Scientist: The target is a HicB family antitoxin from a Hyphomicrobiales type II toxin-antitoxin system: MDYPIVIAPLSEDDGGGYVALAPDLLGCMSDGETPGEAAVAIQRAIEEWIDLAKRRGMDVPAPGSASKRQAAEKATLLKELRAVATSIDAVEARVDAVERMVREIEEKIEHVGAWERFAVLAGVPAARETVRDKHPS

The starting design is an 83-residue minibinder: SELFSFFRKLRRKSKSPFDLFFIVLVMGIQDDDFDEDEAVEEARELLKRHGLDDDFSDEDLRRWYEIVKEYGIDIYEEFLERL

In silico complex, binder last:
Amino acid sequence: MDYPIVIAPLSEDDGGGYVALAPDLLGCMSDGETPGEAAVAIQRAIEEWIDLAKRRGMDVPAPGSASKRQAAEKATLLKELRAVATSIDAVEARVDAVERMVREIEEKIEHVGAWERFAVLAGVPAARETVRDKHPS
Amino acid sequence: SELFSFFRKLRRKSKSPFDLFFIVLVMGIQDDDFDEDEAVEEARELLKRHGLDDDFSDEDLRRWYEIVKEYGIDIYEEFLERL
Repeated sequence: MDYPIVIAPLSEDDGGGYVALAPDLLGCMSDGETPGEAAVAIQRAIEEWIDLAKRRGMDVPAPGSASKRQAAEKATLLKELRAVATSIDAVEARVDAVERMVREIEEKIEHVGAWERFAVLAGVPAARETVRDKHPS
Repeated sequence: SELFSFFRKLRRKSKSPFDLFFIVLVMGIQDDDFDEDEAVEEARELLKRHGLDDDFSDEDLRRWYEIVKEYGIDIYEEFLERL
């Protein structure tokens, strides 16, 4: 079975060239000046990694095992992030509802206040205030 | 990083025996039974298989073991970051 490899260019700040890595095999990495050289180097490193693991009686991870584990972890994280986003939307809806209630109360207080001002100027008794003391701030 | 650049400079001088030695040491870090003497012995056998035995003394290999033991996980993580 072939182990997947990843090859990527390095910046000039990192000295140029290419890195290579076999994700399933911890510590199995190499580099080269060209992608082809990096590919040859990592294949040799894979062979030596497996040989050493067998001589030491260590388990040899299956090809693709790291990718499967990483995909499962990513899927779980995305599911959790979507649940958080849904909860945030619900909180935002509750905030909007409260703000609407506050505006409605403020409008009632202004209406009562305007009526009270009109009634004083006109000599008419003011209506009883039912929500004046509940001012959401 | 300075560590990453230093590692690559040393690797280029060594004609890739360091990659193989690094594998030995990272695996040894995971297995507490895999001590310095065993790591140097495996590295020496690796060098012999690749015709590089004369390029490195036992003292060189023990120095490399110490570097990888202290910084090896960090170096490996920097490789991962570039992918």

Where does it sit?

Colleague: Its four helices cover a hydrophobic patch including target Leu21, Leu26, Met29 and Trp49. Around that lie the target's acidic Asp14, Asp31, Glu33 and Glu48, and basic Arg55 and Arg56. All structures and outcomes here are computed, not measured.

Scientist: For the first round, what happens to binding if we go with L25V/Y76W?

Colleague: It is predicted to improve greatly, and this becomes the parent sequence. Binder Tyr76 touches target Leu21, Leu26 and Gly27; tryptophan keeps those and adds Pro23, Leu25, Cys28 and Met29. Binder position 25 makes no lasting contact either way. The larger ring plausibly covers the patch better, though neither edit is tested alone.

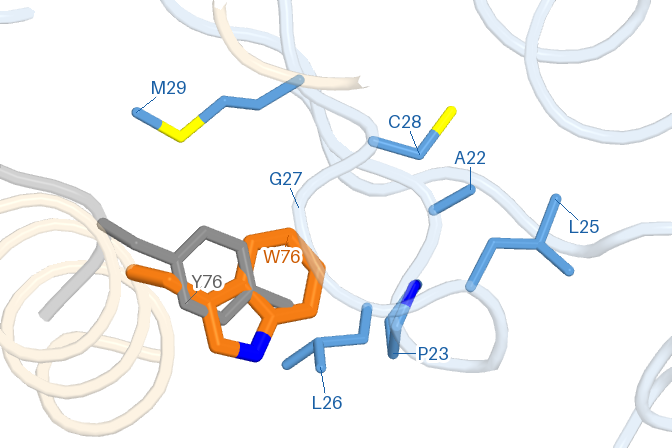
Y76W by target Pro23, Leu26 and Met29, with the old side chain gray, the new orange and target residues blue. Only one of the repeated predictions is pictured each time, with dashes for its possible hydrogen bonds; a bond that most other predictions lack is treated as absent in the text.

Scientist: Assess whether H50R damages binding.

Colleague: It doesn't; predicted binding is stable, and the parent sequence stays. Binder His50 grazes target Arg44 and Glu48, and arginine merely brushes Glu48, so little changes at this edge.

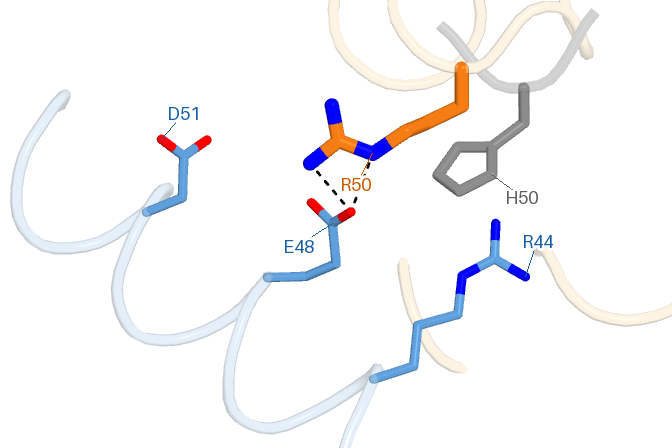
H50R near target Arg44, Glu48 and Asp51.

Scientist: Does R12Y/F22H/F34V retain less affinity than the parent sequence?

Colleague: Yes, far less is predicted. In the parent sequence, Arg12 pairs with target Glu33, Phe22 rests on target Gly27 and Met29, and Phe34 on target Arg56. The variant cannot be placed reliably, so blaming lost charge and hydrophobic bulk is an inference.

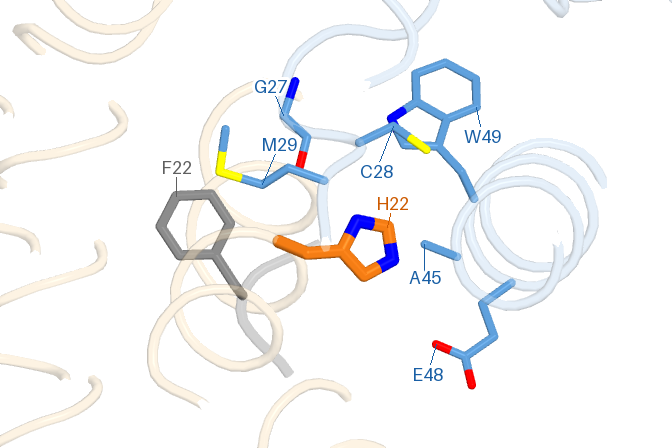
F22H among target Gly27, Met29 and Trp49.

Scientist: How would binding shift if the binder took on R8E/L46Q/L83H?

Colleague: It is expected to weaken. Binder Arg8 forms salt bridges with target Asp31 and Glu33 and a hydrogen bond to the Gly16 backbone. Glutamate loses them all, a likely cost among these acids. Binder position 46 stays marginal, while His83 trades target Leu21 for Ala8.

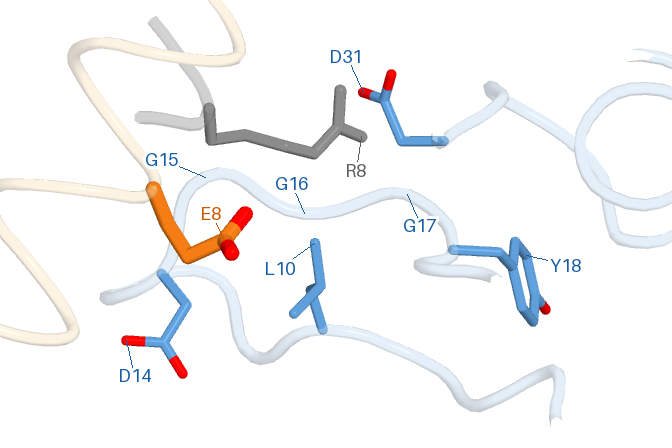
R8E near target Leu10, Asp14, Gly16 and Asp31.

Scientist: What happens if we go with I75A/R82Q?

Colleague: Predicted binding gets much weaker. Alanine loses binder Ile75's contact with target Met29, and neutral glutamine loses binder Arg82's salt bridge to target Asp14. Either could matter.

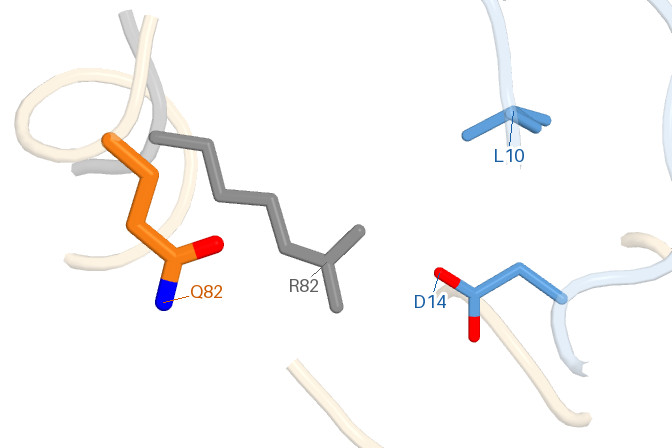
R82Q beside target Leu10 and Asp14.

Scientist: Assess whether E38L damages binding.

Colleague: It doesn't; predicted binding improves, and the edit joins the parent sequence. Binder Glu38 pairs with target Arg56, whereas leucine has no stable partner, and binder Asp31 loses its bridge to that arginine too. These contacts don't explain the gain.

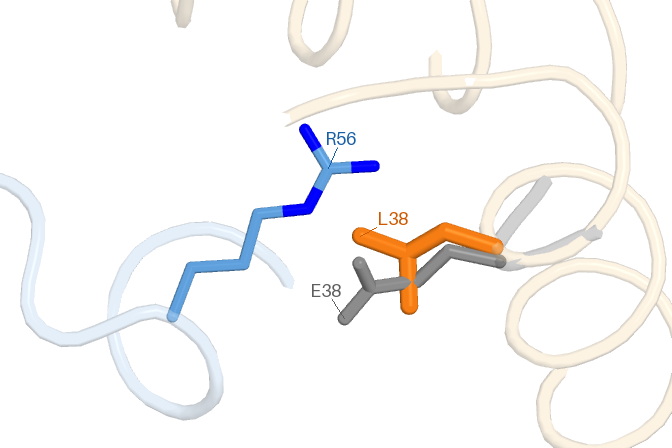
E38L near target Arg56.

Scientist: Does E42D retain less affinity than this new parent sequence?

Colleague: Yes, it is predicted to retain less. The shorter acid still bridges to target Arg56, but its packing moves from there to target Leu52. Elsewhere, binder Arg12 loses its bridge to target Glu33, which may contribute.

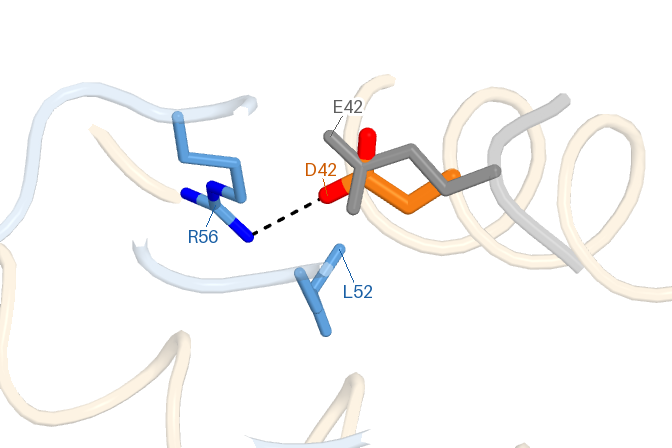
E42D beside target Leu52 and Arg56.

Scientist: How would binding shift with V26Y/R49K?

Colleague: It would weaken sharply, by prediction. Binder Tyr26 touches target Leu26 and Gly27 as valine does, and binder Lys49 keeps the bridge to target Glu48 and adds Asp51. However, binder Trp76 and Leu80 both lose target Pro23, so the bulky tyrosine may be crowding its neighbours.

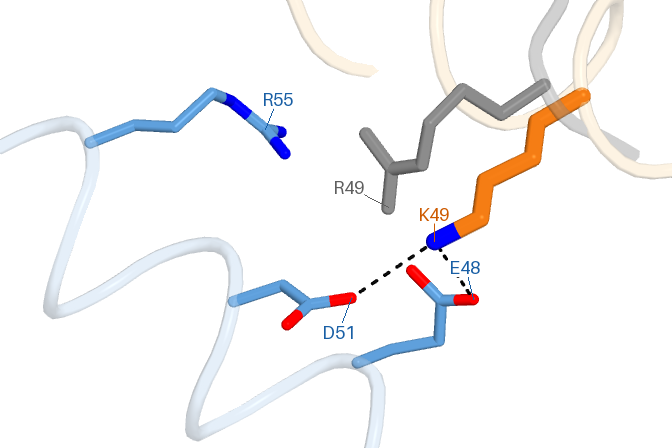
R49K near target Glu48, Asp51 and Arg55.

Scientist: What happens if we go with S5R/Q30E?

Colleague: Nothing really; computed binding is roughly unchanged, so neither edit is kept. Binder Arg5 retains serine's contact with target Asp14 and adds a hydrogen bond to the Asp13 backbone, while binder position 30 lets go of target Leu26. The effects may cancel, or both be small.

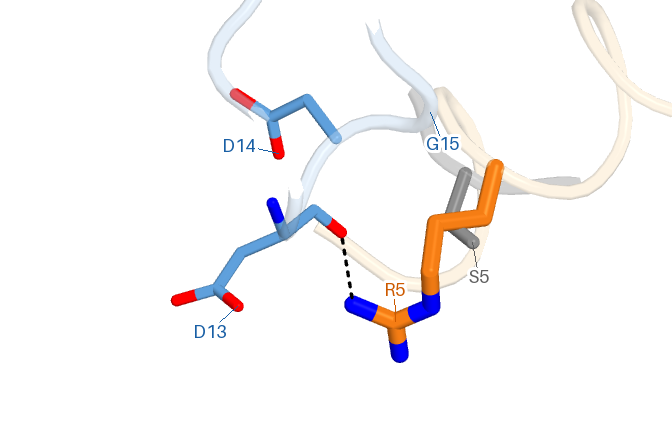
S5R beside target Asp13, Asp14 and Gly15.

Scientist: Assess whether R8K/W76V/F79H damages binding.

Colleague: It does; predicted binding suffers badly, and no dependable arrangement emerges. The edits replace binder Arg8, with its polar network, Trp76, with its broad packing, and Phe79, which covers target Val19, Leu21 and Met29. Their shares cannot be separated.

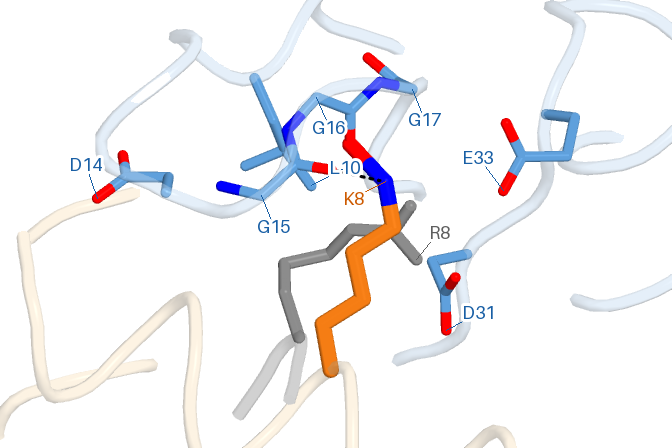
R8K near target Gly16, Asp31 and Glu33.

Scientist: Does R11E/G28M retain less affinity than the parent sequence?

Colleague: Yes, much less in the predictions, and its placement is uncertain. Binder Arg11 bonds with target Ser30 and Asp31, and that aspartate would probably repel glutamate. Methionine also adds bulk where binder Gly28 skims target Arg56.

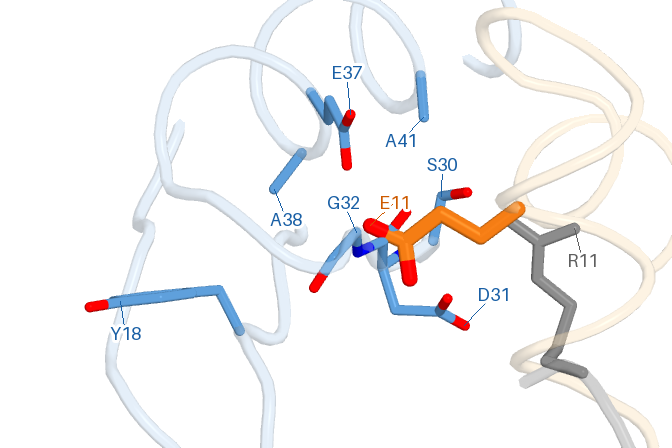
R11E laid onto the earlier design's pose, near target Ser30 and Asp31.

Scientist: How would binding shift with F4L/L46A/F79T?

Colleague: It is expected to weaken. Binder Leu4 still touches target Asp14, binder Thr79 still reaches target Val19, Leu21 and Met29, and binder Ala46 loses only a faint contact with target Glu48. Smaller side chains presumably bury less surface against the same partners.

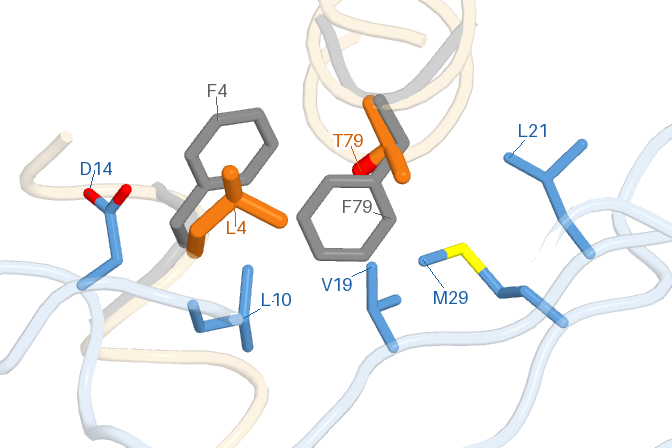
F79T and F4L by target Leu10, Asp14, Val19, Leu21 and Met29.

Scientist: What happens if we go with F34M/L46Y/L83F?

Colleague: Modelled binding gets far weaker. Binder Met34 loses target Arg56, binder Tyr46 finds no steady partner, and binder Phe83 exchanges target Val6 for Val19. The binder's first-helix arginines also shed contacts, suggesting a wider disturbance.

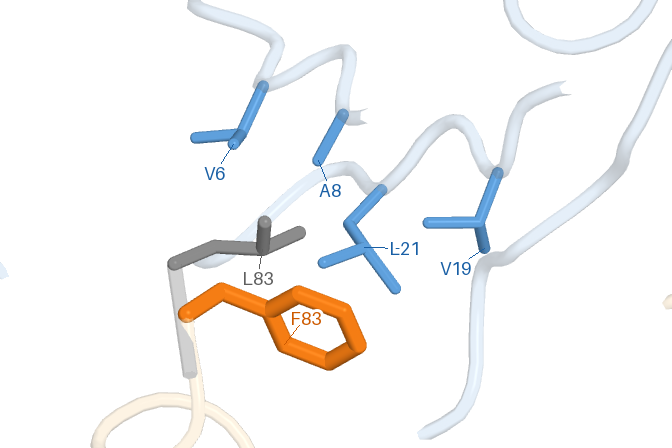
L83F among target Val6, Ala8, Val19 and Leu21.

Scientist: Assess whether R8E/F22Y/I75V damages binding.

Colleague: It does; predicted binding suffers heavily. Binder Glu8 gives up arginine's salt bridges and sits near the like-charged target Asp14, while binder Val75 loses target Met29. Binder Tyr22 adds hydrogen bonds to the backbone of target Ala45 and Trp49, apparently without compensating.

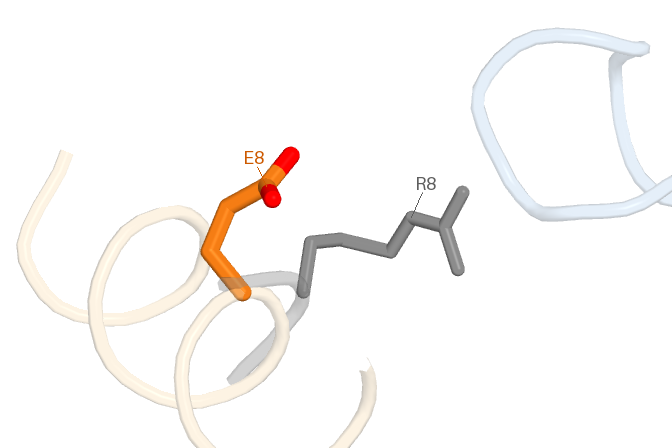
R8E with the old binder laid onto the new pose and no target residue close enough to draw.

Scientist: Does F22Y/L46R/I75V retain less affinity than the parent sequence?

Colleague: Yes, less is predicted. Binder positions 22 and 75 keep their partners. Binder Arg46, unlike the marginal leucine, bridges to target Glu48 and Asp51, but approaches the positive Arg55. The loss is milder than in the previous round, which shares two edits, consistent with R8E being costly.

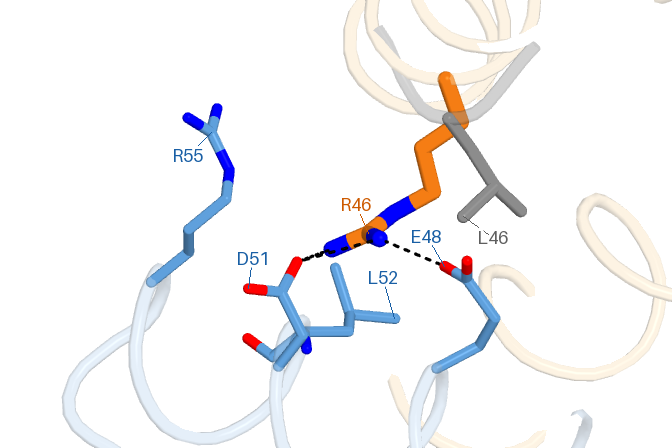
L46R among target Glu48, Asp51, Leu52 and Arg55.

Scientist: How would binding shift with S5A/E42D/H50R?

Colleague: It is predicted to strengthen, and all three edits are kept. Binder Arg50 replaces histidine's hydrogen bond to target Glu48 with a salt bridge, though beside the positive Arg44. Binder Ala5 stays against target Asp14, and binder Asp42 again meets target Leu52 and Arg56. E42D alone weakens predicted binding, H50R alone is neutral in an earlier parent sequence, and S5A is never isolated, so only the combination earns credit.

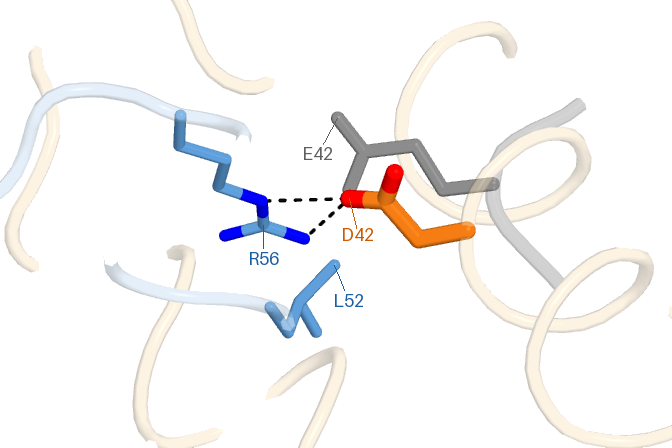
E42D next to target Leu52 and Arg56.

Scientist: Which design is best overall?

Colleague: That one, carrying S5A/L25V/E38L/E42D/H50R/Y76W. It is predicted to bind far better than the start, with a confidently modelled interface: SELFAFFRKLRRKSKSPFDLFFIVVVMGIQDDDFDEDLAVEDARELLKRRGLDDDFSDEDLRRWYEIVKEYGIDIWEEFLERL

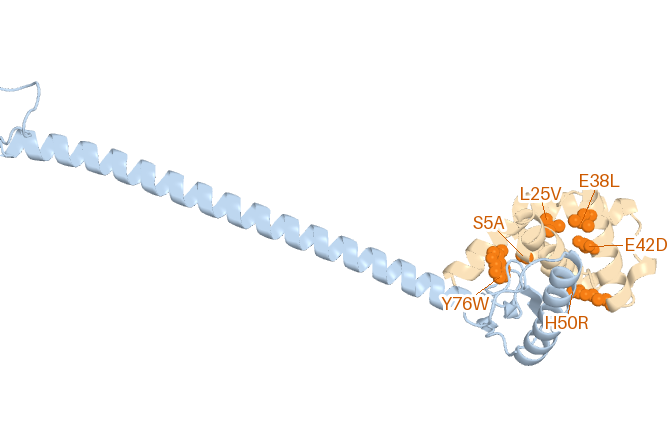
The final complex, target pale blue and binder pale orange, with side chains that differ from the start as orange spheres.

Scientist: What does this target want from a binder?

Colleague: The predictions favor broad hydrophobic coverage: tryptophan at binder position 76 over the target's Pro23 to Met29 stretch, phenylalanines at binder positions 22 and 79 around target Met29, and binder Leu83 on the target's strands. Binder Ile23 and Met27 cover target Trp49, though neither is varied. They also favor arginines at binder positions 8, 11 and 12 facing target Asp31 and Glu33, and at 82 facing target Asp14.

They disfavor variants that put acids at binder positions 8 or 11, or shrink the hydrophobic residues at 75 and 79, although that evidence comes from grouped edits. Along the target's mixed-charge helix, extra salt bridges are no guarantee of better predicted binding, so binder positions 38, 42, 46 and 50 are best judged in combination.